# A nanobody against a Bifidobacterium DUF2442 protein

The surface that the nanobody covered on this DUF2442 domain-containing protein from Bifidobacterium was built mostly from strands and adjoining loops. It combined a hydrophobic patch, charged side chains at its margin and a segment near the C terminus. All structures and binding effects described here were computed, and none was measured.

Target sequence: MWVTDAVALDGSHVALRFSDGHCGVLDMSPYMDDGVFKRLRDPNVFKTARAGVSTVEWDNGTIDVAPETAYAQAVPFGA

Starting nanobody: QVQLQESGGGLVQAGGSLRLSCAASGSIDNLLAMGWYRQAPGKQRELVAAILNGGGLLYANSVKGRFTISRDNAANTVYLQMNSLKPEDTAVYYCNVLLLSSEGPFLLYWGQGTQVTVSS

Predicted structure:
């Protein structure tokens, strides 16, 4: 399972599409106090969200989330 | 292509209520979400509320219990009922539509925005 598209919606939410066609919204705010994810608090960094090789990434790949974590935590758009 | 028209903004006293409306026109194939975002002066745009295609609702923590998002399915219109308004709610409110294009990428459409001003 991997992320095929990502777009930042605001300063903490990203819409994601996965390889199985599943789509959801991932809220990154719970993670922004931890390590490298603190950099996501900067809206200039957060807006760089994109689908990388296997998952959502920011800042040219220096920040990412494990694809299984993104899949489990994203709130699905539809049934 | 989708066009969005917001209405319902204005000036209101703290504790008051407003109802925002957003009518979407054009091709609404593969709709994923409709929602409201806001941007106050000097701040970034933030999600206020969204209604997801499967019926799920998202709210910013700062508006839970005070704001209600709803949708008229027949009219492709989304509403935001804003109760117990505070001066901190002052912002330009934007309607948004998220679609999945036939090629696979997300498509985001934004309205022009409507000003909400809450005086103390």
């Amino acid at each position: 399972m991997w992320v095929t598209d990502a777009v930042a919606l605001d300063g903490s939410h990203v819409a994601l599409r996965f390889s199985d066609g599943h789509c959801g919204v991932l809220d990154m705010s719970p993670y922004m106090d931890d390590g490298v994810f603190k950099r996501l608090r900067d809206p200039n960094v957060f807006k760089t969200a994109r689908a990388g090789v296997s998952t959502v990434e920011w800042d040219n790949g220096t920040i990412d989330v494990a694809p299984e974590t993104a899949y489990a935590q994203a709130v699905p758009f539809g049934a | 292509q989708v066009q969005l028209q917001e209405s319902g903004g204005g000036l209101v006293q703290a504790g008051g209520s407003l109802r925002l409306s957003c009518a979407a026109s054009g091709s609404i194939d593969n709709l994923l979400a409709m929602g409201w975002y806001r941007q106050a002066p000097g701040k970034q745009r933030e999600l206020v509320a969204a209604i997801l295609n499967g019926g799920g609702l998202l709210y910013a923590n700062s508006v839970k219990g005070r704001f209600t998002i709803s949708r008229d399915n027949a009219a492709n219109t989304v509403y935001l009922q804003m109760n117990s308004l505070k001066p901190e709610d002052t912002a330009v409110y934007y309607c948004n539509v998220l679609l999945l294009s036939s090629e696979g990428p997300f498509l985001l459409y934004w309205g022009q925005g409507t000003q909400v001003t809450v005086s103390s």

Numbering runs sequentially along each chain rather than by an antibody scheme. The binder's CDR1 and CDR2 met the target around F77, CDR3 lay across the target's D5, V7 and A15 to R17, and the framework reached the target's L9, D10, H13 and P43. Each variant was built on, and compared with, the best design so far, called the incumbent.

## G to N at position 54, L to P at position 107

The binder's G54, in CDR2, made a backbone hydrogen bond with the target's F77, while L107, in CDR3, had no steady contact. With asparagine and proline there, the binder was predicted to bind far less strongly. No reliable pose emerged. Proline may have distorted CDR3, but the two substitutions could not be separated.

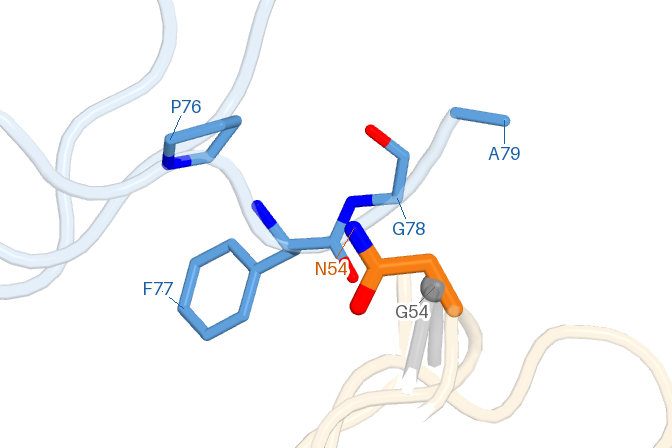
G to N at position 54, overlaid on the incumbent's pose near target P76 to A79, with the old side chain gray, the new one orange and target residues blue. Throughout, dashed lines are the polar contacts of just the one model drawn; the discussion ignores those that don't recur across predictions.

## L to F at position 32

The binder's L32, in CDR1, rested against the target's C23 and F77. After the change to phenylalanine, the modelled binder held on more loosely than the incumbent. Its placement was uncertain, so crowding by the larger ring was only a possible explanation.

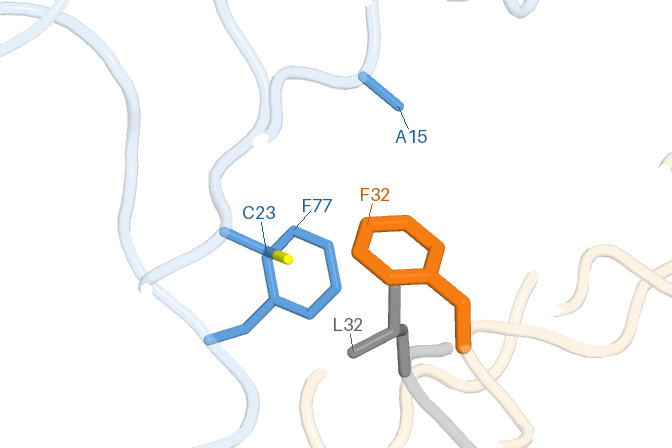
L to F at position 32, with target A15, C23 and F77.

## L to W at position 52, G to Q at position 54

In CDR2, the binder's L52 lay against the target's F77, to which G54 was hydrogen bonded. With tryptophan and glutamine engineered in, the target was expected to find the binder a looser partner. W52 reached the target's V75, P76 and F77, but Q54 only grazed F77 and G78. The binder's A33, Y37 and L108 also lost contacts, suggesting that the added bulk unsettled the wider fit.

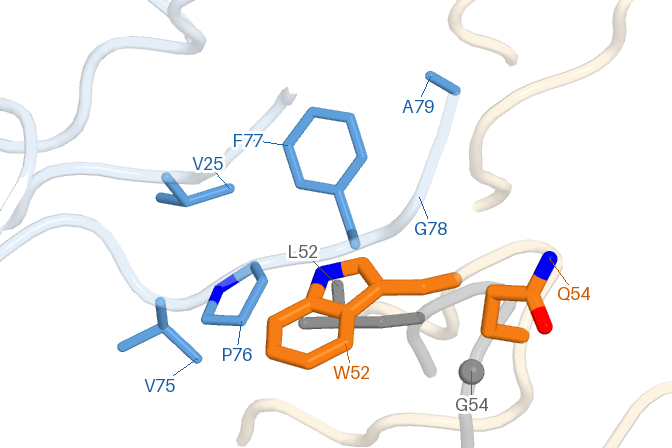
L to W at position 52 and G to Q at position 54, with target V25 and V75 to A79.

## L to F at position 32, L to M at position 52

Both binder leucines touched the target's F77, and L32 also met C23. Carrying phenylalanine and methionine, the variant underperformed the incumbent in the prediction. It had no dependable pose. Phenylalanine at 32 had already fared poorly alone, and methionine evidently did not rescue it.

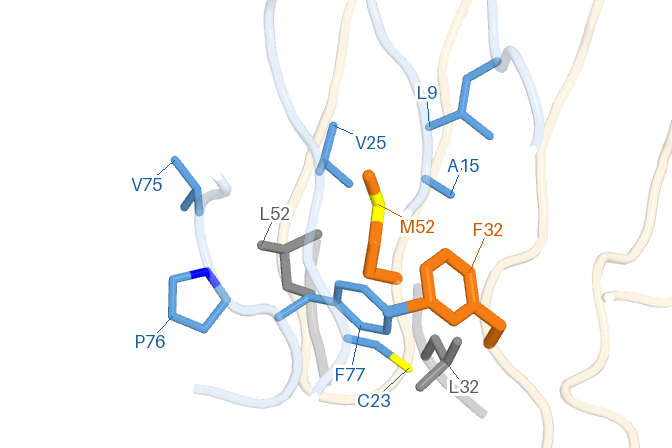
L to F at position 32 and L to M at position 52, with target residues including C23, V25 and F77.

## L to F at position 52, G to N at position 54

The binder's L52 and G54 engaged the target's F77 through packing and a backbone hydrogen bond, respectively. The modelled complex suggested that phenylalanine and asparagine tightened binding, and this variant became the incumbent.

F52 spanned the target's L9, V25 and F77. N54 lay against F77 and hydrogen bonded to the backbone of the target's P76, while the binder's N53 gained a bond to the backbone of the target's G78. The binder's A33 and L47 each lost a contact. Broader hydrophobic cover and new backbone bonds probably outweighed those losses, though neither substitution could be credited alone. Asparagine at 54 was evidently acceptable here, which cast suspicion on the earlier proline at 107.

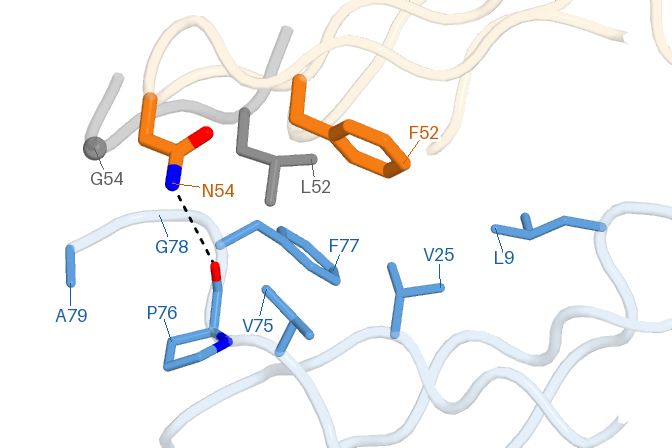
L to F at position 52 and G to N at position 54, with target L9, V25 and V75 to A79.

## P to R at position 105

The binder's P105, in CDR3, only brushed the target's D5. As a result of the change to arginine, much predicted affinity was gained, and the substitution was carried forward. R105 also only brushed D5, so direct contacts did not explain the gain. A positive charge near the aspartate, or a backbone freed from proline's ring, might have helped.

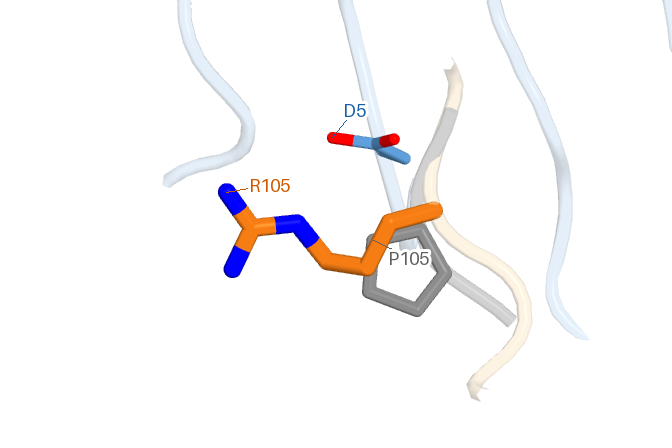
P to R at position 105, with target D5.

## F to R at position 52, N to S at position 54

The binder's F52 covered the target's V25 and F77, and N54 leaned on F77. Edited to arginine and serine, the binder was predicted to bind far less strongly. R52 still touched F77 and bonded to the backbone of the target's P76, and S54 bonded to the F77 backbone. However, the V25 contact disappeared, as did the bond from the binder's N53 to the target's G78. The new polar contacts apparently could not make up for these losses.

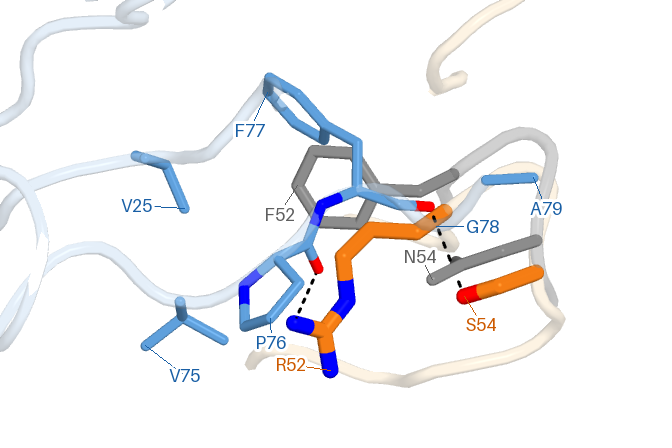
F to R at position 52 and N to S at position 54, with target V25 and V75 to A79.

## F to Y at position 52, F to R at position 106

The binder's F52 sat on the target's V25 and F77. F106, in CDR3, made a backbone hydrogen bond to the target's D5 and nestled among D5 to V7, A15 to R17 and C23. With tyrosine at 52 and arginine at 106, the computed hold was far looser than the incumbent's. No convincing pose was found. Burying a charge at 106 was a plausible cause, although the added hydroxyl at 52 could have contributed.

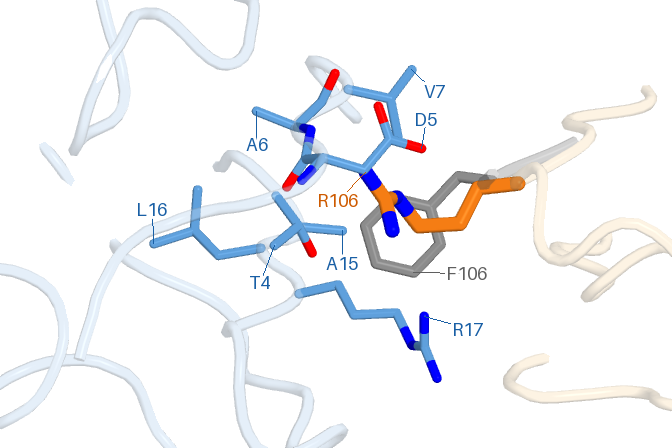
F to R at position 106, overlaid on the incumbent's pose near target T4 to V7 and A15 to R17.

## L to M at position 98, G to K at position 104

In CDR3, the binder's L98 touched the target's F77, while G104 skimmed the target's D5 and R17. With methionine and lysine in place, the target was expected to find the binder a tighter partner, and both were kept.

M98 reached the target's A15 as well as F77, whereas K104 remained peripheral. The binder's F106 exchanged contact with the target's A6 for F77, and in this new incumbent R105 formed a salt bridge with the target's D5. Flexible methionine may have filled the hydrophobic patch better, but its share was not isolated from lysine's.

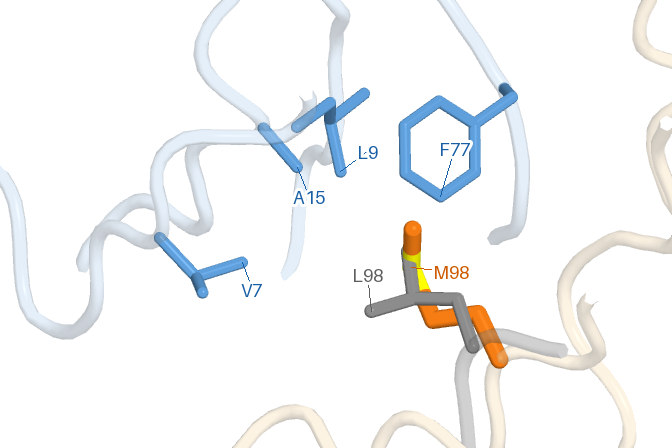
L to M at position 98, with target V7, L9, A15 and F77.

## F to T at position 106

The binder's F106 now occupied a site formed by the target's D5, V7, A15 to R17, C23 and F77. With threonine alone substituted, the variant fell far short of the incumbent in the prediction. The pose was unresolved. A small, partly polar side chain probably left much of the site empty.

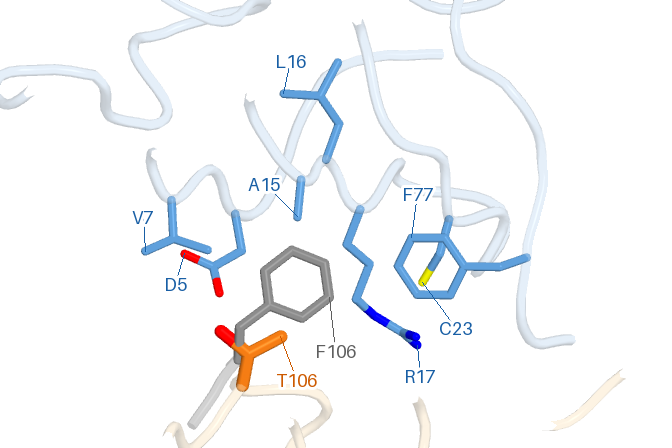
F to T at position 106, overlaid on the incumbent's pose near target V7, A15 to R17, C23 and F77.

## N to S at position 53, L to E at position 108

The binder's N53 bonded to the backbone of the target's G78, and L108, in CDR3, covered the target's V7. The model suggested that serine and glutamate loosened binding. S53 kept the bond, but E108 scarcely reached V7, and several framework contacts rearranged. Placing a carboxylate beside valine seemed the likelier cost, though serine could not be cleared.

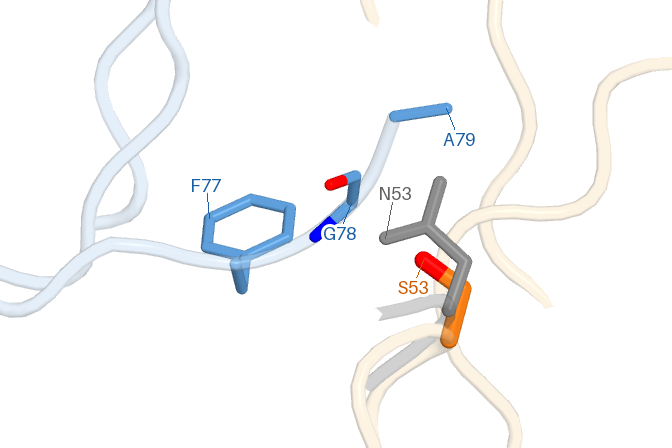
N to S at position 53, with target F77, G78 and A79.

## L to R at position 58, F to K at position 106

The binder's L58, in CDR2, rested on the target's V25, and F106 filled its site around the target's A15. With arginine at 58 and lysine at 106, much predicted affinity was lost. The binder could not be placed reliably. Both substitutions brought charge to largely nonpolar contacts, so either could have been responsible.

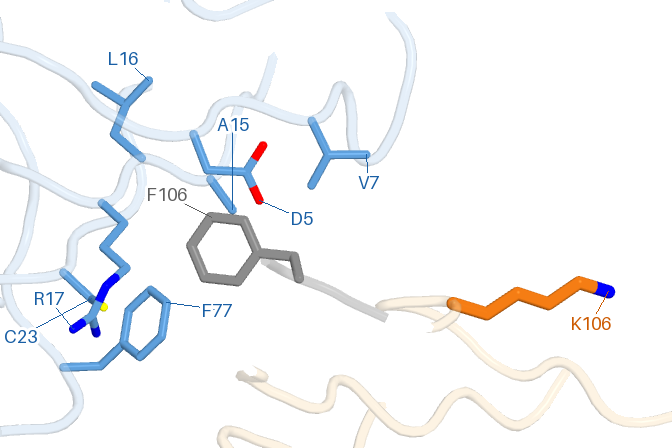
F to K at position 106, overlaid on the incumbent's pose near target D5, V7, A15 to R17 and F77.

## R to E at position 105

The binder's R105 lay against the target's D5 and formed a salt bridge with it. Given glutamate instead, the binder was predicted to bind less strongly. E105 hardly touched D5, as would be expected of two like charges, and the binder's L47 lost its contacts with the target's D10 and H13.

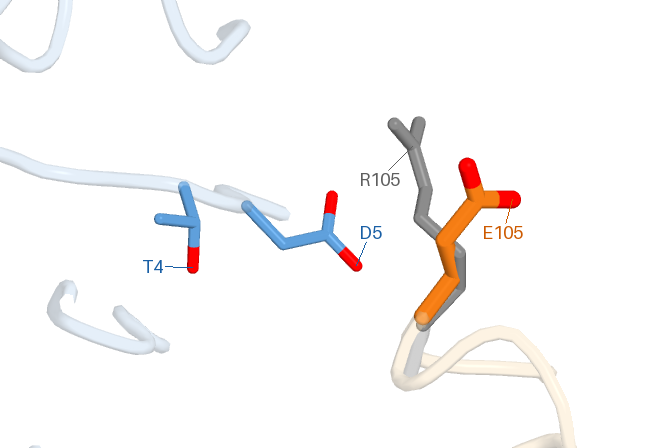
R to E at position 105, with target T4 and D5.

## N to I at position 53, F to I at position 106

The binder's N53 bonded to the target's G78 backbone, while F106 stretched from the target's D5 to F77. After both became isoleucine, the modelled binder held on more loosely than the incumbent. I53 lost the hydrogen bond. I106 kept the backbone bond to D5 and touched the target's V7, A15 and L16, but missed R17, C23 and F77. The penalty was milder than with threonine, suggesting that a smaller hydrophobic residue could partly fill the site.

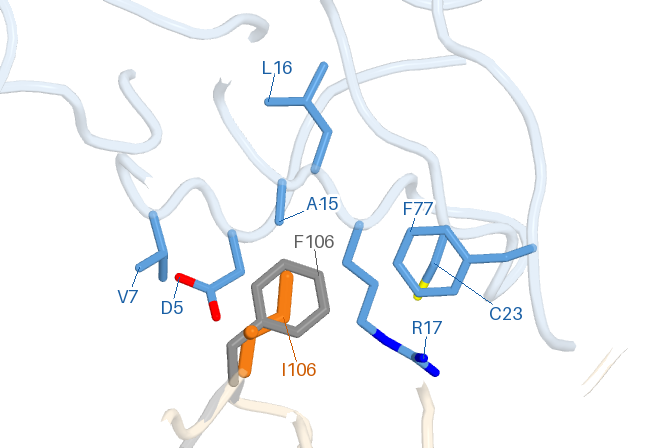
F to I at position 106, with target D5, V7, A15 to R17, C23 and F77.

## L to D at position 32, N to S at position 53

The binder's L32 touched the target's F77, and N53 bonded to the target's G78 backbone. With aspartate and serine engineered in, the target was expected to find the binder a far looser partner. Both contacts survived, while the framework shifted much as in the other variant with serine at 53. The cost of stripping water from a carboxylate beside F77 may have explained the larger penalty.

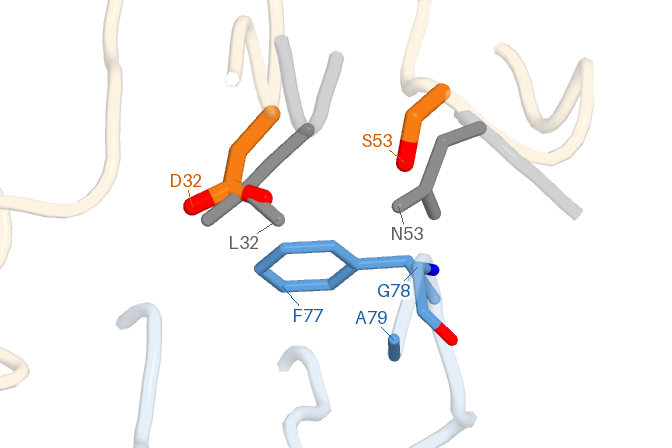
L to D at position 32 and N to S at position 53, with target F77, G78 and A79.

## F to D at position 106

The ring of the binder's F106 lay among the target's V7, A15, L16 and their neighbours. With aspartate there, the variant greatly underperformed the incumbent in the computation. No trustworthy pose formed. Although the target's R17 offered an opposite charge nearby, aspartate was probably too short and polar for this site.

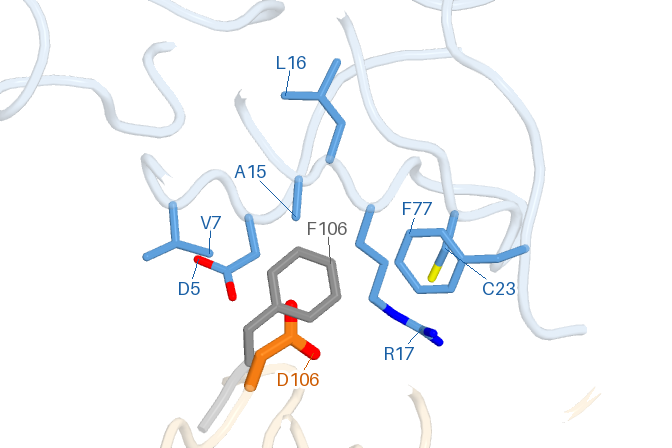
F to D at position 106, overlaid on the incumbent's pose near target D5, V7, A15 and R17.

## F to P at position 106, L to Q at position 108

The binder's F106 and L108 both touched the target's V7, and F106 also bonded to the target's D5 through its backbone. The prediction indicated that proline and glutamine loosened binding greatly. No pose was well supported. Proline lacks both an aromatic ring and a backbone NH, and glutamine is polar, so either might have disturbed CDR3's fit.

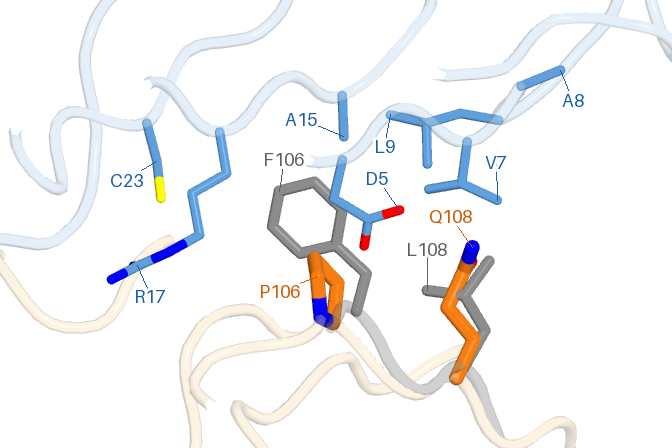
F to P at position 106 and L to Q at position 108, overlaid on the incumbent's pose near target D5, V7, L9 and A15.

## F to H at position 52, L to P at position 100

The binder's F52 covered the target's V25 and F77, and L100, in CDR3, lay along the target's R17. As a result of histidine at 52 and proline at 100, computed affinity dropped sharply. The arrangement of the complex was uncertain. A more polar ring, a distorted CDR3 or both could have been the cause.

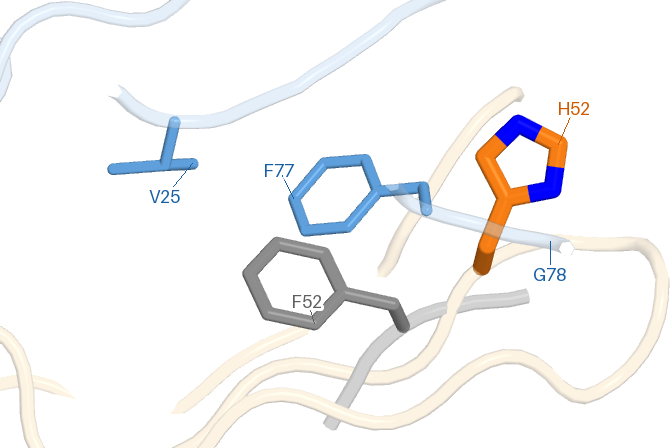
F to H at position 52, with target V25, F77 and G78.

## R to N at position 105

The binder's R105 paired its charge with the target's D5. With asparagine there, the binder was predicted to bind less strongly. N105 still touched D5 but made no salt bridge, and the framework contacts shifted as they had with glutamate. Since both neutral and negative replacements fared worse, the positive charge probably mattered.

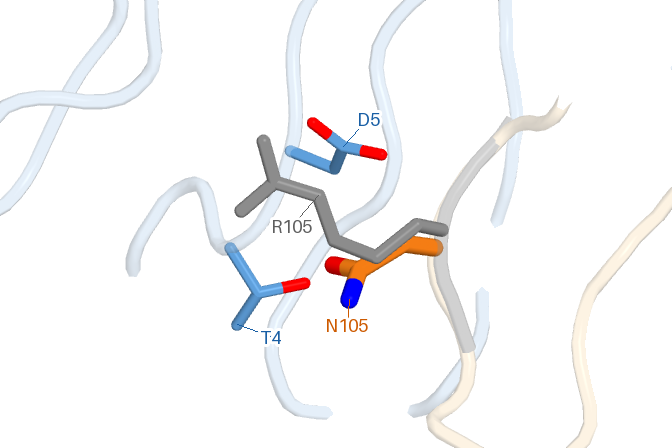
R to N at position 105, with target T4 and D5.

## The final design

The best design carried L to F at position 52, G to N at position 54, L to M at position 98, G to K at position 104 and P to R at position 105. It was predicted to bind far better than the start, with a confidently modelled interface.

Final sequence: QVQLQESGGGLVQAGGSLRLSCAASGSIDNLLAMGWYRQAPGKQRELVAAIFNNGGLLYANSVKGRFTISRDNAANTVYLQMNSLKPEDTAVYYCNVMLLSSEKRFLLYWGQGTQVTVSS

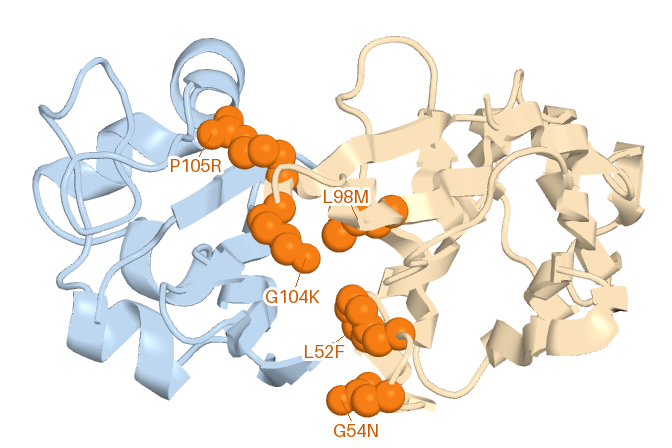
The whole final complex, with the target pale blue, the binder pale orange and side chains that differ from the start as orange spheres.

## What this target wants from a binder

The predictions favored phenylalanine at binder position 106, filling the site around the target's V7, A15 to R17, C23 and F77. Every variant that replaced it fared worse. Beside it, they favored arginine at 105, facing the target's D5, the only improvement traced to a single substitution.

Around the target's F77, the preferred binder residues were hydrophobic: leucine at 32, phenylalanine at 52 and methionine at 98. Asparagines at 53 and 54 bonded to the backbone of the target's G78 and P76, and leucines at 58, 100 and 108 covered the target's V25, R17 and V7. Much of this evidence came from paired substitutions, including all of that for lysine at 104.

The predictions argued against charged or small side chains at 106, phenylalanine at 32 and loss of the positive charge at 105. More tentatively, they disfavored charge at the other hydrophobic contacts and new prolines in CDR3.